# Editing a nanobody against a bacterial ACB domain-containing protein

The binder, a 123-residue nanobody, covered a mostly helical surface of a bacterial ACB domain-containing protein, where hydrophobic side chains lay among charged ones. All structures and binding effects were computed, not measured.

Target sequence: MTTLPSPGTKTFPEDSLEKKCYNFVETLEKYIPIPNERYRLAFNLYRFKKGEGDPPAVILKSAKIKFENIGEKELAALIDEGIKDF

Starting nanobody: QVQLVETGGGLVQAGGSLRLSCVASGGTSNILTMGWFRQAPGKERDFVAGIIIKDGDTYYQDSVKGRFTISRDNAKNTVYLQMNSLKPEDTAVYYCKANYSSSSSGSWLTDVWGRGTLVTVSS

Predicted structure:
């Protein structure tokens, strides 16, 4: 059972926020190899559109800080770079 | 775990001001962000303002920018929403929300919501 949608069970338009979010988190696979963890990040990014979550910039900034705090500097830098696209 | 309690809602005339408070308790060292959302009757809940707890960066919905200010007192685990120049369209239930990371699970972004406090702005 999963509590989050996966890319394989939903179709998102190419220009949608959802697709953009899933594409972004797939670039992080080297550092976040477990798909459900990447999908959880994607979900938190696009849930903003439905009025249920923070803006993507808020989520990505908090994720960057979290990963810096635990020494994952390369991952944090990739996340920080991604903020510009959101 | 993390619990949020809002206070400060009430009835105010247009042009007036209110200050909302949200006190966090339980596991507060894991809180990454805090923020305010609102839900007007018949509408979806909308983001109002947010703050990154560690560095103090703030974010605002365009319709409240310049009128509302989010701030924090980390020693008290409290965030505030100062609402100035209130308009009838600001009438809503205002919810405090926190994102936090549980160290005991793979989930690193978990939401918790307060019970809400009603703000009514009369014309």
């Amino acid at each position: 059972m999963t509590t989050l949608p996966s890319p394989g069970t939903k179709t998102f338009p190419e220009d949608s926020l959802e697709k953009k979010c899933y594409n972004f988190v797939e670039t992080l696979e080297k550092y976040i190899p477990i798909p459900n963890e990447r999908y959880r990040l994607a979900f938190n990014l696009y849930r903003f559109k439905k009025g249920e979550g923070d803006p993507p910039a808020v989520i990505l900034k908090s994720a960057k800080i979290k990963f810096e705090n635990i020494g994952e500097k390369e991952l944090a830098a990739l996340i920080d770079e991604g903020i510009k696209d959101f | 775990q993390v619990q949020l309690v809002e206070t400060g809602g009430g009835l105010v005339q247009a042009g007036g001001s209110l200050r909302l408070s949200c006190v966090a308790s339980g596991g507060t060292s894991n809180i990454l962000t805090m923020g305010w959302f609102r839900q007007a009757p018949g509408k979806e809940r909308d983001f109002v303002a947010g703050i990154i707890i560690k560095d103090g960066d703030t974010y605002y919905q365009d319709s409240v920018k310049g009128r509302f200010t989010i701030s924090r007192d980390n020693a008290k685990n409290t965030v505030y929403l100062q609402m100035n120049s209130l308009k009838p369209e600001d009438t809503a239930v205002y919810y405090c929300k926190a994102n936090y990371s549980s160290s005991s699970s793979g989930s690193w972004l978990t939401d918790v919501w307060g019970r809400g406090t009603l703000v009514t702005v009369s014309s």

Residues are numbered sequentially along each chain, not by an antibody scheme. Every edit was made in the binder, and each trial was built on and compared with the reference, the best design up to that point.

## Trial 1: D57Y

Binder D57, in CDR2, formed a salt bridge with target K61. Here D57Y lowered predicted binding, and the variant could not be placed reliably on the target. Tyrosine carries no charge to pair with the lysine, which probably explains the loss.

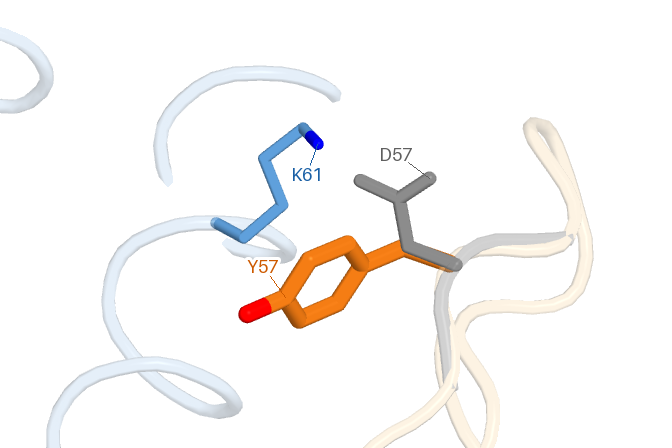
D57Y beside target K61, with the variant overlaid on the earlier pose; close-ups show old side chains in gray, new ones in orange and target residues in blue. These views use one predicted model apiece and draw its polar contacts as dashes; only those that persist from model to model count as bonds in the text.

## Trial 2: S101T

Binder S101, in CDR3, only grazed target K66. With S101T, the binder was predicted to be on par with the reference. Threonine made the same faint contact, so its extra methyl group apparently added little. The edit was not kept.

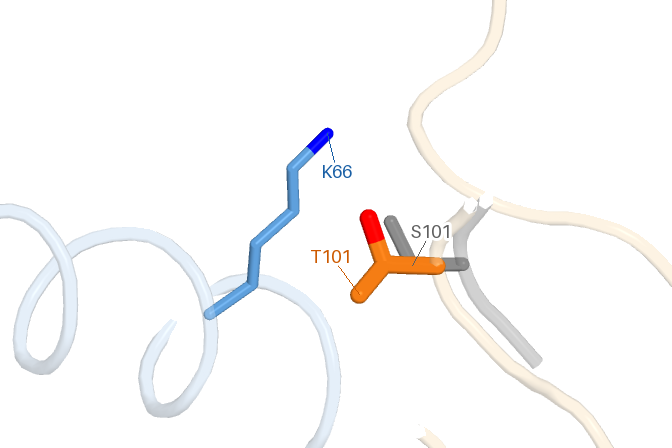
S101T beside target K66.

## Trial 3: D55Y

Binder D55, in CDR2, also formed a salt bridge with target K61. Introduced into the binder, D55Y reduced the predicted affinity. No dependable binding arrangement emerged, plausibly because a bulky neutral ring had replaced a charge partner of the lysine.

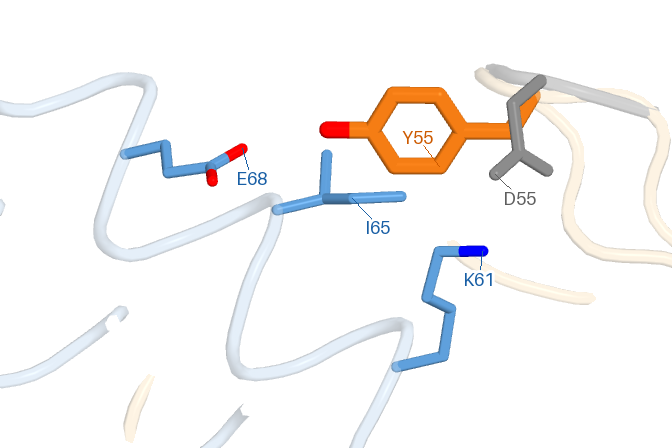
D55Y, overlaid on the earlier pose, with target K61, I65 and E68.

## Trial 4: L109I

Binder L109, in CDR3, packed against target I59. Our calculations indicated that L109I was neutral toward complex formation. Isoleucine lightly touched target N44, I59 and S62, suggesting that the site tolerated a differently branched hydrophobic side chain. Leucine was retained.

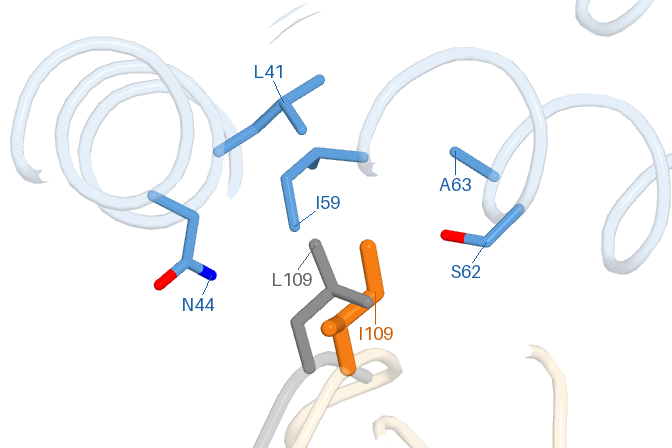
L109I with target L41, N44, I59, S62 and A63.

## Trial 5: W108F

Binder W108, in CDR3, rested against target L41, A63 and F67. Introducing W108F brought no appreciable shift in predicted binding. Phenylalanine lost target A63 but kept L41 and F67, so a smaller aromatic ring seemed sufficient for this hydrophobic patch. Tryptophan stayed.

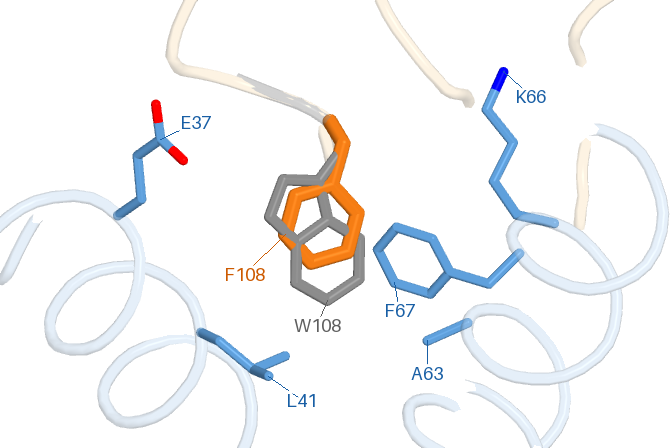
W108F with target E37, L41, A63, K66 and F67.

## Trial 6: S107N

Binder S107, in CDR3, made marginal contact with target E37 and R40. Predicted binding by the S107N variant resembled that of the reference. Asparagine formed a hydrogen bond to target R40, but such bonds may gain little where they replace bonds to water. The edit was dropped.

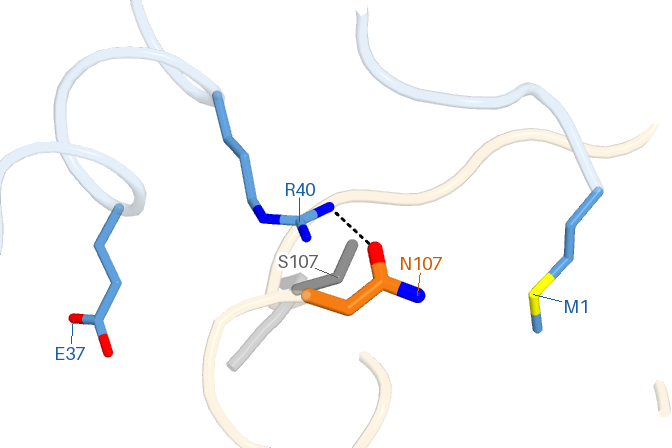
S107N with target M1, E37 and R40.

## Trial 7: Y59R, K97F, S107Q

Binder Y59, in CDR2, packed against target A57 and V58. In CDR3, K97 formed a salt bridge with target D54 while lying near the like-charged target R47, and S107 brushed target E37 and R40. Here the three edits together lowered predicted binding, leaving the position of the binder uncertain. Lost aromatic packing or the lost salt bridge could have been responsible, but the effects could not be separated.

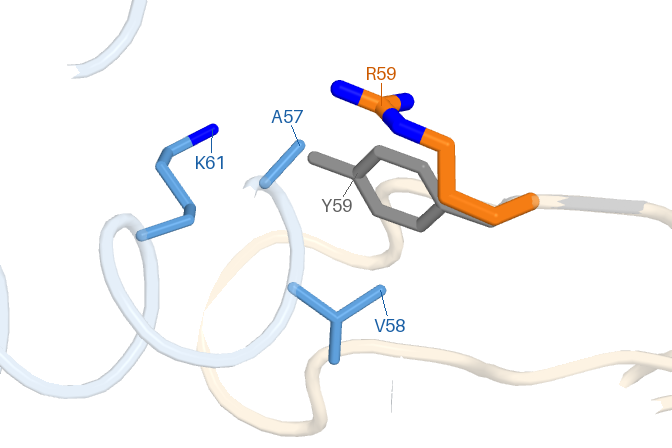
Y59R, overlaid on the earlier pose, with target A57, V58 and K61.

## Trial 8: D55W

This edit placed tryptophan at binder position 55, where aspartate paired with target K61. The D55W variant was predicted to be a poorer binder than the reference, and its modelled placement was unreliable. As with tyrosine, a large ring appeared unable to substitute for the carboxylate.

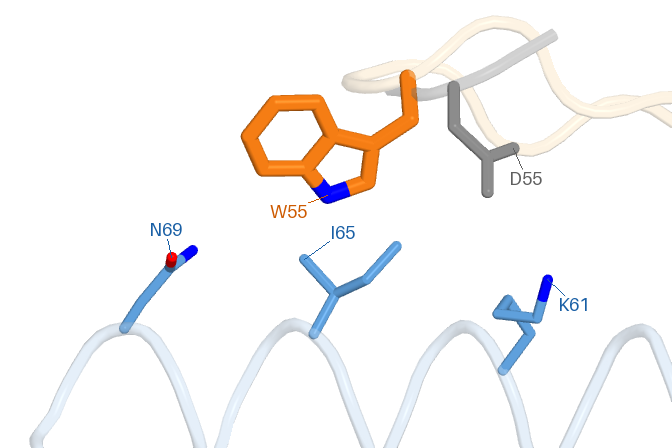
D55W with target K61, I65 and N69.

## Trial 9: K54R

Binder K54, in CDR2, packed against target I65 and hydrogen-bonded to target N69. Introduced into the binder, K54R improved the predicted affinity, and the variant became the reference.

Arginine kept the packing on target I65 and exchanged the hydrogen bond for a salt bridge with target E68. Its longer reach and broad guanidinium group probably suited that glutamate. CDR3 contacts changed too: binder S103 gained a backbone hydrogen bond to target K66, and binder W108 traded target A63 for E37.

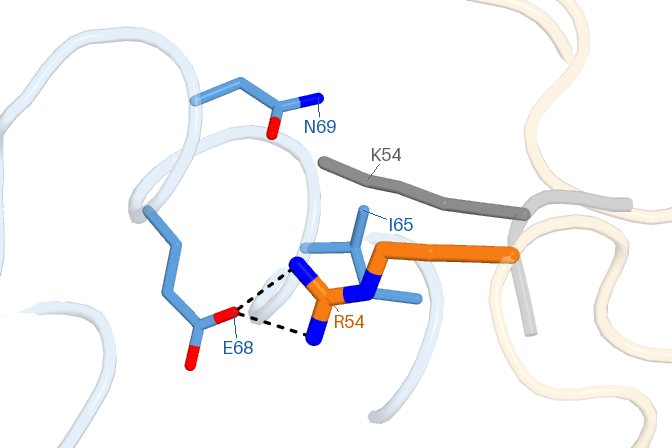
K54R with target I65, E68 and N69.

## Trial 10: G106Y

Binder G106, in CDR3, had no persistent contact with the target. Our calculations indicated that G106Y was neutral toward complex formation. Tyrosine packed against target E37, while binder W108 left that residue and regained target A63. The ring may therefore have redistributed contact more than it added any. The edit was not kept.

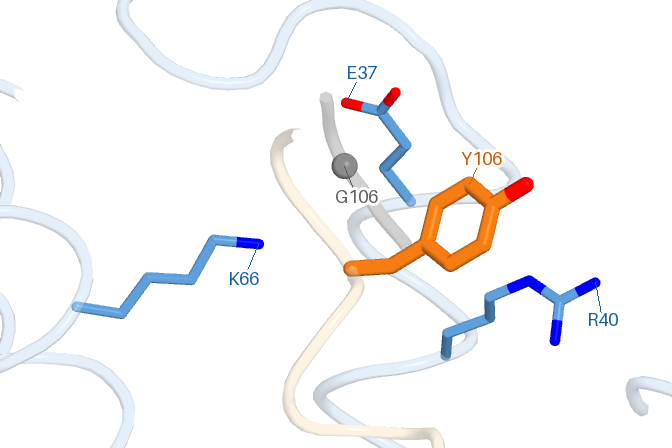
G106Y with target E37, R40 and K66.

## Trial 11: S101A

In the current reference, binder S101 packed against target K66 and hydrogen-bonded to it. Introducing S101A left predicted binding essentially unchanged. Alanine made no lasting contact, and binder S103 lost its backbone bond to target K66, while binder Y59 gained packing on target A57. Together with S101T, this suggested that the side chain at 101 mattered little. Serine was retained.

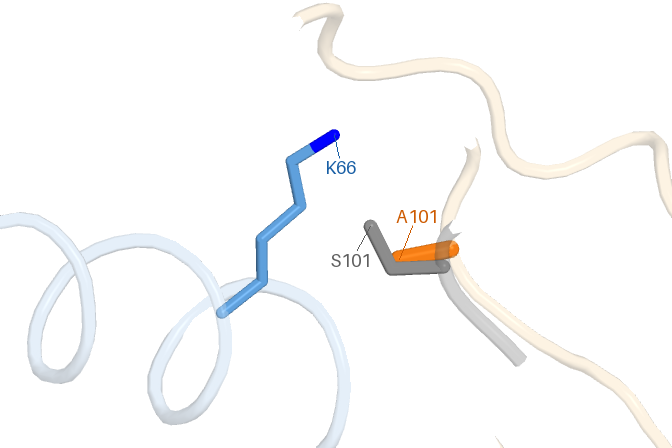
S101A beside target K66.

## Trial 12: L32M, Y59D, S104E

Binder L32, in CDR1, packed against target S62, binder Y59 against target V58, and binder S104, in CDR3, barely reached target I70. Predicted binding by the triple variant trailed far behind that of the reference, and no credible complex was obtained. Placing a charge against the hydrophobic valine was a plausible cause. Both trials that replaced Y59 with a charged residue fared poorly, although neither tested that change alone.

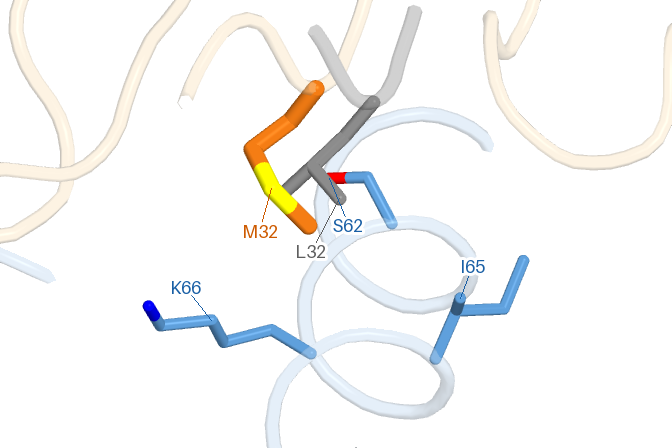
L32M with target S62, I65 and K66.

## Trial 13: D55S, S104I, S105R

Binder D55 formed its salt bridge with target K61, binder S104 grazed target I70, and neighboring S105 made a backbone hydrogen bond to target K66. Here the combined edits lowered predicted binding.

Binder R105 formed a salt bridge with target E72, but S55 only brushed target I65, and I104 only brushed target K66 and I70. Among other rearrangements, binder R54 lost its salt bridge with target E68, and binder L32 its packing on target S62. Removing D55 was a likely liability, given the earlier substitutions there, though this trial could not isolate it.

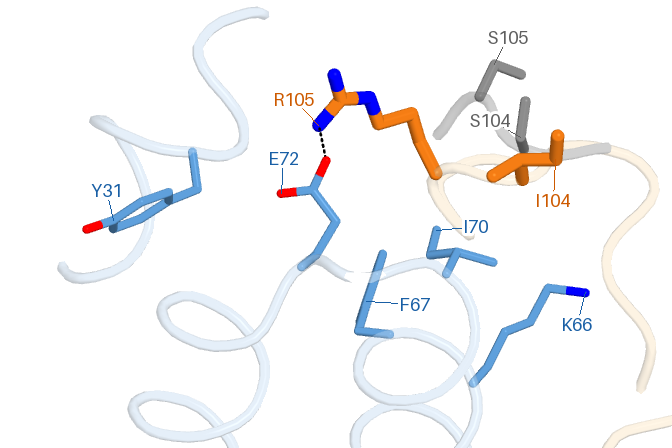
S105R and S104I with target Y31, K66, F67, I70 and E72.

## Trial 14: T33N, G106Y, S107D

Binder T33, in CDR1, packed against target V58. Binder G106 had no stable contact, and S107 lightly touched target E37, R40 and K66. With these three edits, the binder was predicted to outperform the reference, and it took over that role.

Binder N33 kept the contact with target V58 and added a hydrogen bond to target S62. Binder Y106 packed against target I32 and F67 and hydrogen-bonded to target E72, while D107 formed a salt bridge with target R40. Elsewhere, binder Y59 gained packing on target A57, and binder S103 lost its bond to target K66. Since G106Y alone had been neutral, the gain probably came from the other edits or from the combination, in which the tyrosine sat differently.

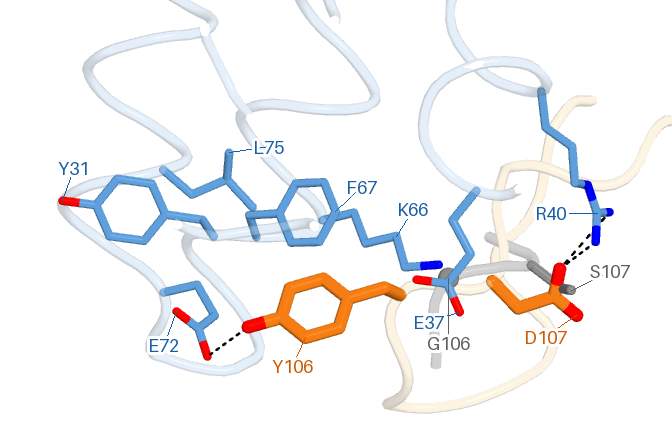
G106Y and S107D with target Y31, E37, R40, K66, F67, E72 and L75.

## Trial 15: L32T, Y106N, D111G

Binder L32 packed against target S62, and Y106 contacted target I32, F67 and E72. Binder D111, in CDR3, formed a salt bridge with target R47. Introduced together, the edits severely compromised the predicted affinity.

Binder T32 scarcely touched target S62, N106 lay against target E37 instead, and G111 made no sustained contact. The smaller residues gave up packing and a charge pair at once, which probably explains the size of the decline, but their individual shares were unknown.

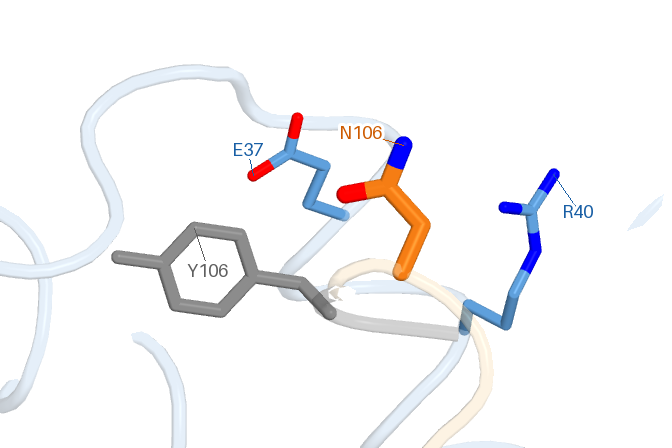
Y106N with target E37 and R40, the old binder overlaid on the new pose.

## Trial 16: D57E, Y106R, W108F

Binder D57 paired with target K61, and Y106 contacted target I32, F67 and E72. Binder W108 packed against target I32, L41, A63 and F67 and hydrogen-bonded to the backbone of target E37. Our calculations indicated that the three edits were jointly neutral toward complex formation, and none was kept.

Binder E57 preserved the salt bridge, consistent with charge mattering more than length there. Binder R106 packed against target E37 and E72, formed a salt bridge with the latter and bonded to the backbone of target Y31. Binder F108 packed against target L41, K66 and F67, while binder F47 lost contact with target F48. The new polar contacts may have offset lost packing.

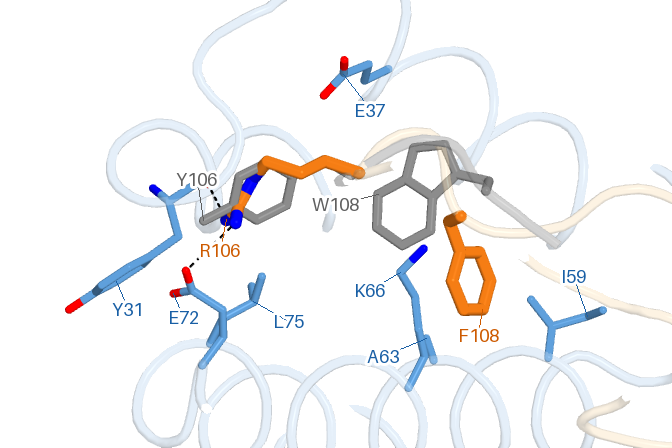
W108F and Y106R with target Y31, E37, I59, A63, K66, E72 and L75.

## Trial 17: S105R

Binder S105 made a backbone hydrogen bond to target K66. Introducing S105R alone brought an improvement in predicted binding, and the edit was kept.

Arginine formed a salt bridge with target E72 and a hydrogen bond to the backbone of target Y31, which apparently outweighed the loss of binder Y106 packing on target F67. The decline in trial 13, which included this edit, therefore probably reflected the accompanying edits or the earlier background.

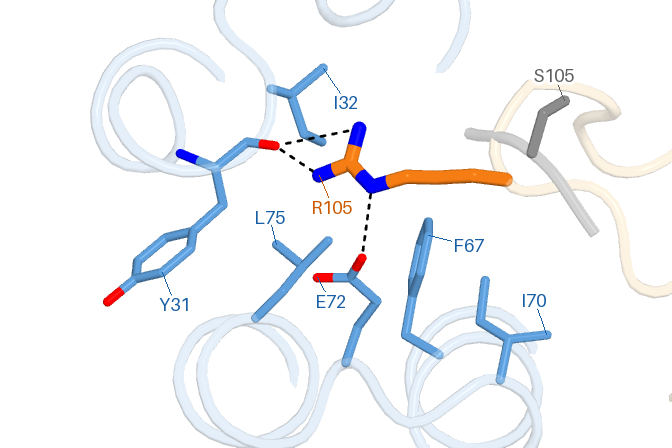
S105R with target Y31, I32, F67, I70, E72 and L75.

## The final design and the target's preferences

The best design came from trial 17 and carried T33N, K54R, S105R, G106Y and S107D. It was predicted to bind far better than the starting nanobody, with moderate confidence in the modelled interface.

Final nanobody: QVQLVETGGGLVQAGGSLRLSCVASGGTSNILNMGWFRQAPGKERDFVAGIIIRDGDTYYQDSVKGRFTISRDNAKNTVYLQMNSLKPEDTAVYYCKANYSSSSRYDWLTDVWGRGTLVTVSS

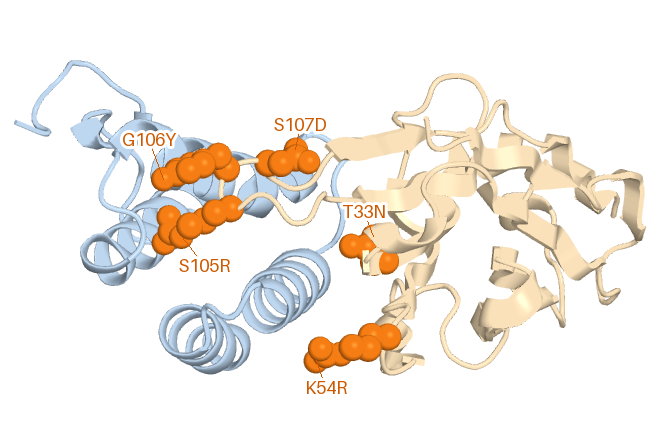
The whole final complex, with the target in pale blue, the binder in pale orange and side chains that differ from the start as orange spheres.

The predictions favored complementary charges around a hydrophobic center. Single edits supported acidic residues at binder positions 55 and 57, facing target K61, and arginines at 54 and 105, facing target E68 and E72. Binder K97 and D111 paired with target D54 and R47, but were altered only in combinations.

For packing, the models favored tryptophan or phenylalanine at binder position 108, against target L41 and F67, and leucine or isoleucine at 109, near target I59. Binder L32, N33, I52 and Y59 covered the target helix from A57 to I65, while framework F37 and F47 lay against the target loop from G53 to P55. The CDR3 backbone bonded to target K66, and binder position 101 tolerated each small residue tried. Binder Y106 and D107 arrived in a favorable combination, but the tyrosine's contacts and the aspartate's salt bridge were not evident in the final model.

The predictions argued most clearly against replacing the binder's aspartates at 55 or 57 with aromatic residues. On the weaker evidence of combined edits, they also disfavored a charge at binder position 59, removing the charges at 97 or 111, and shrinking positions 32 and 106 together.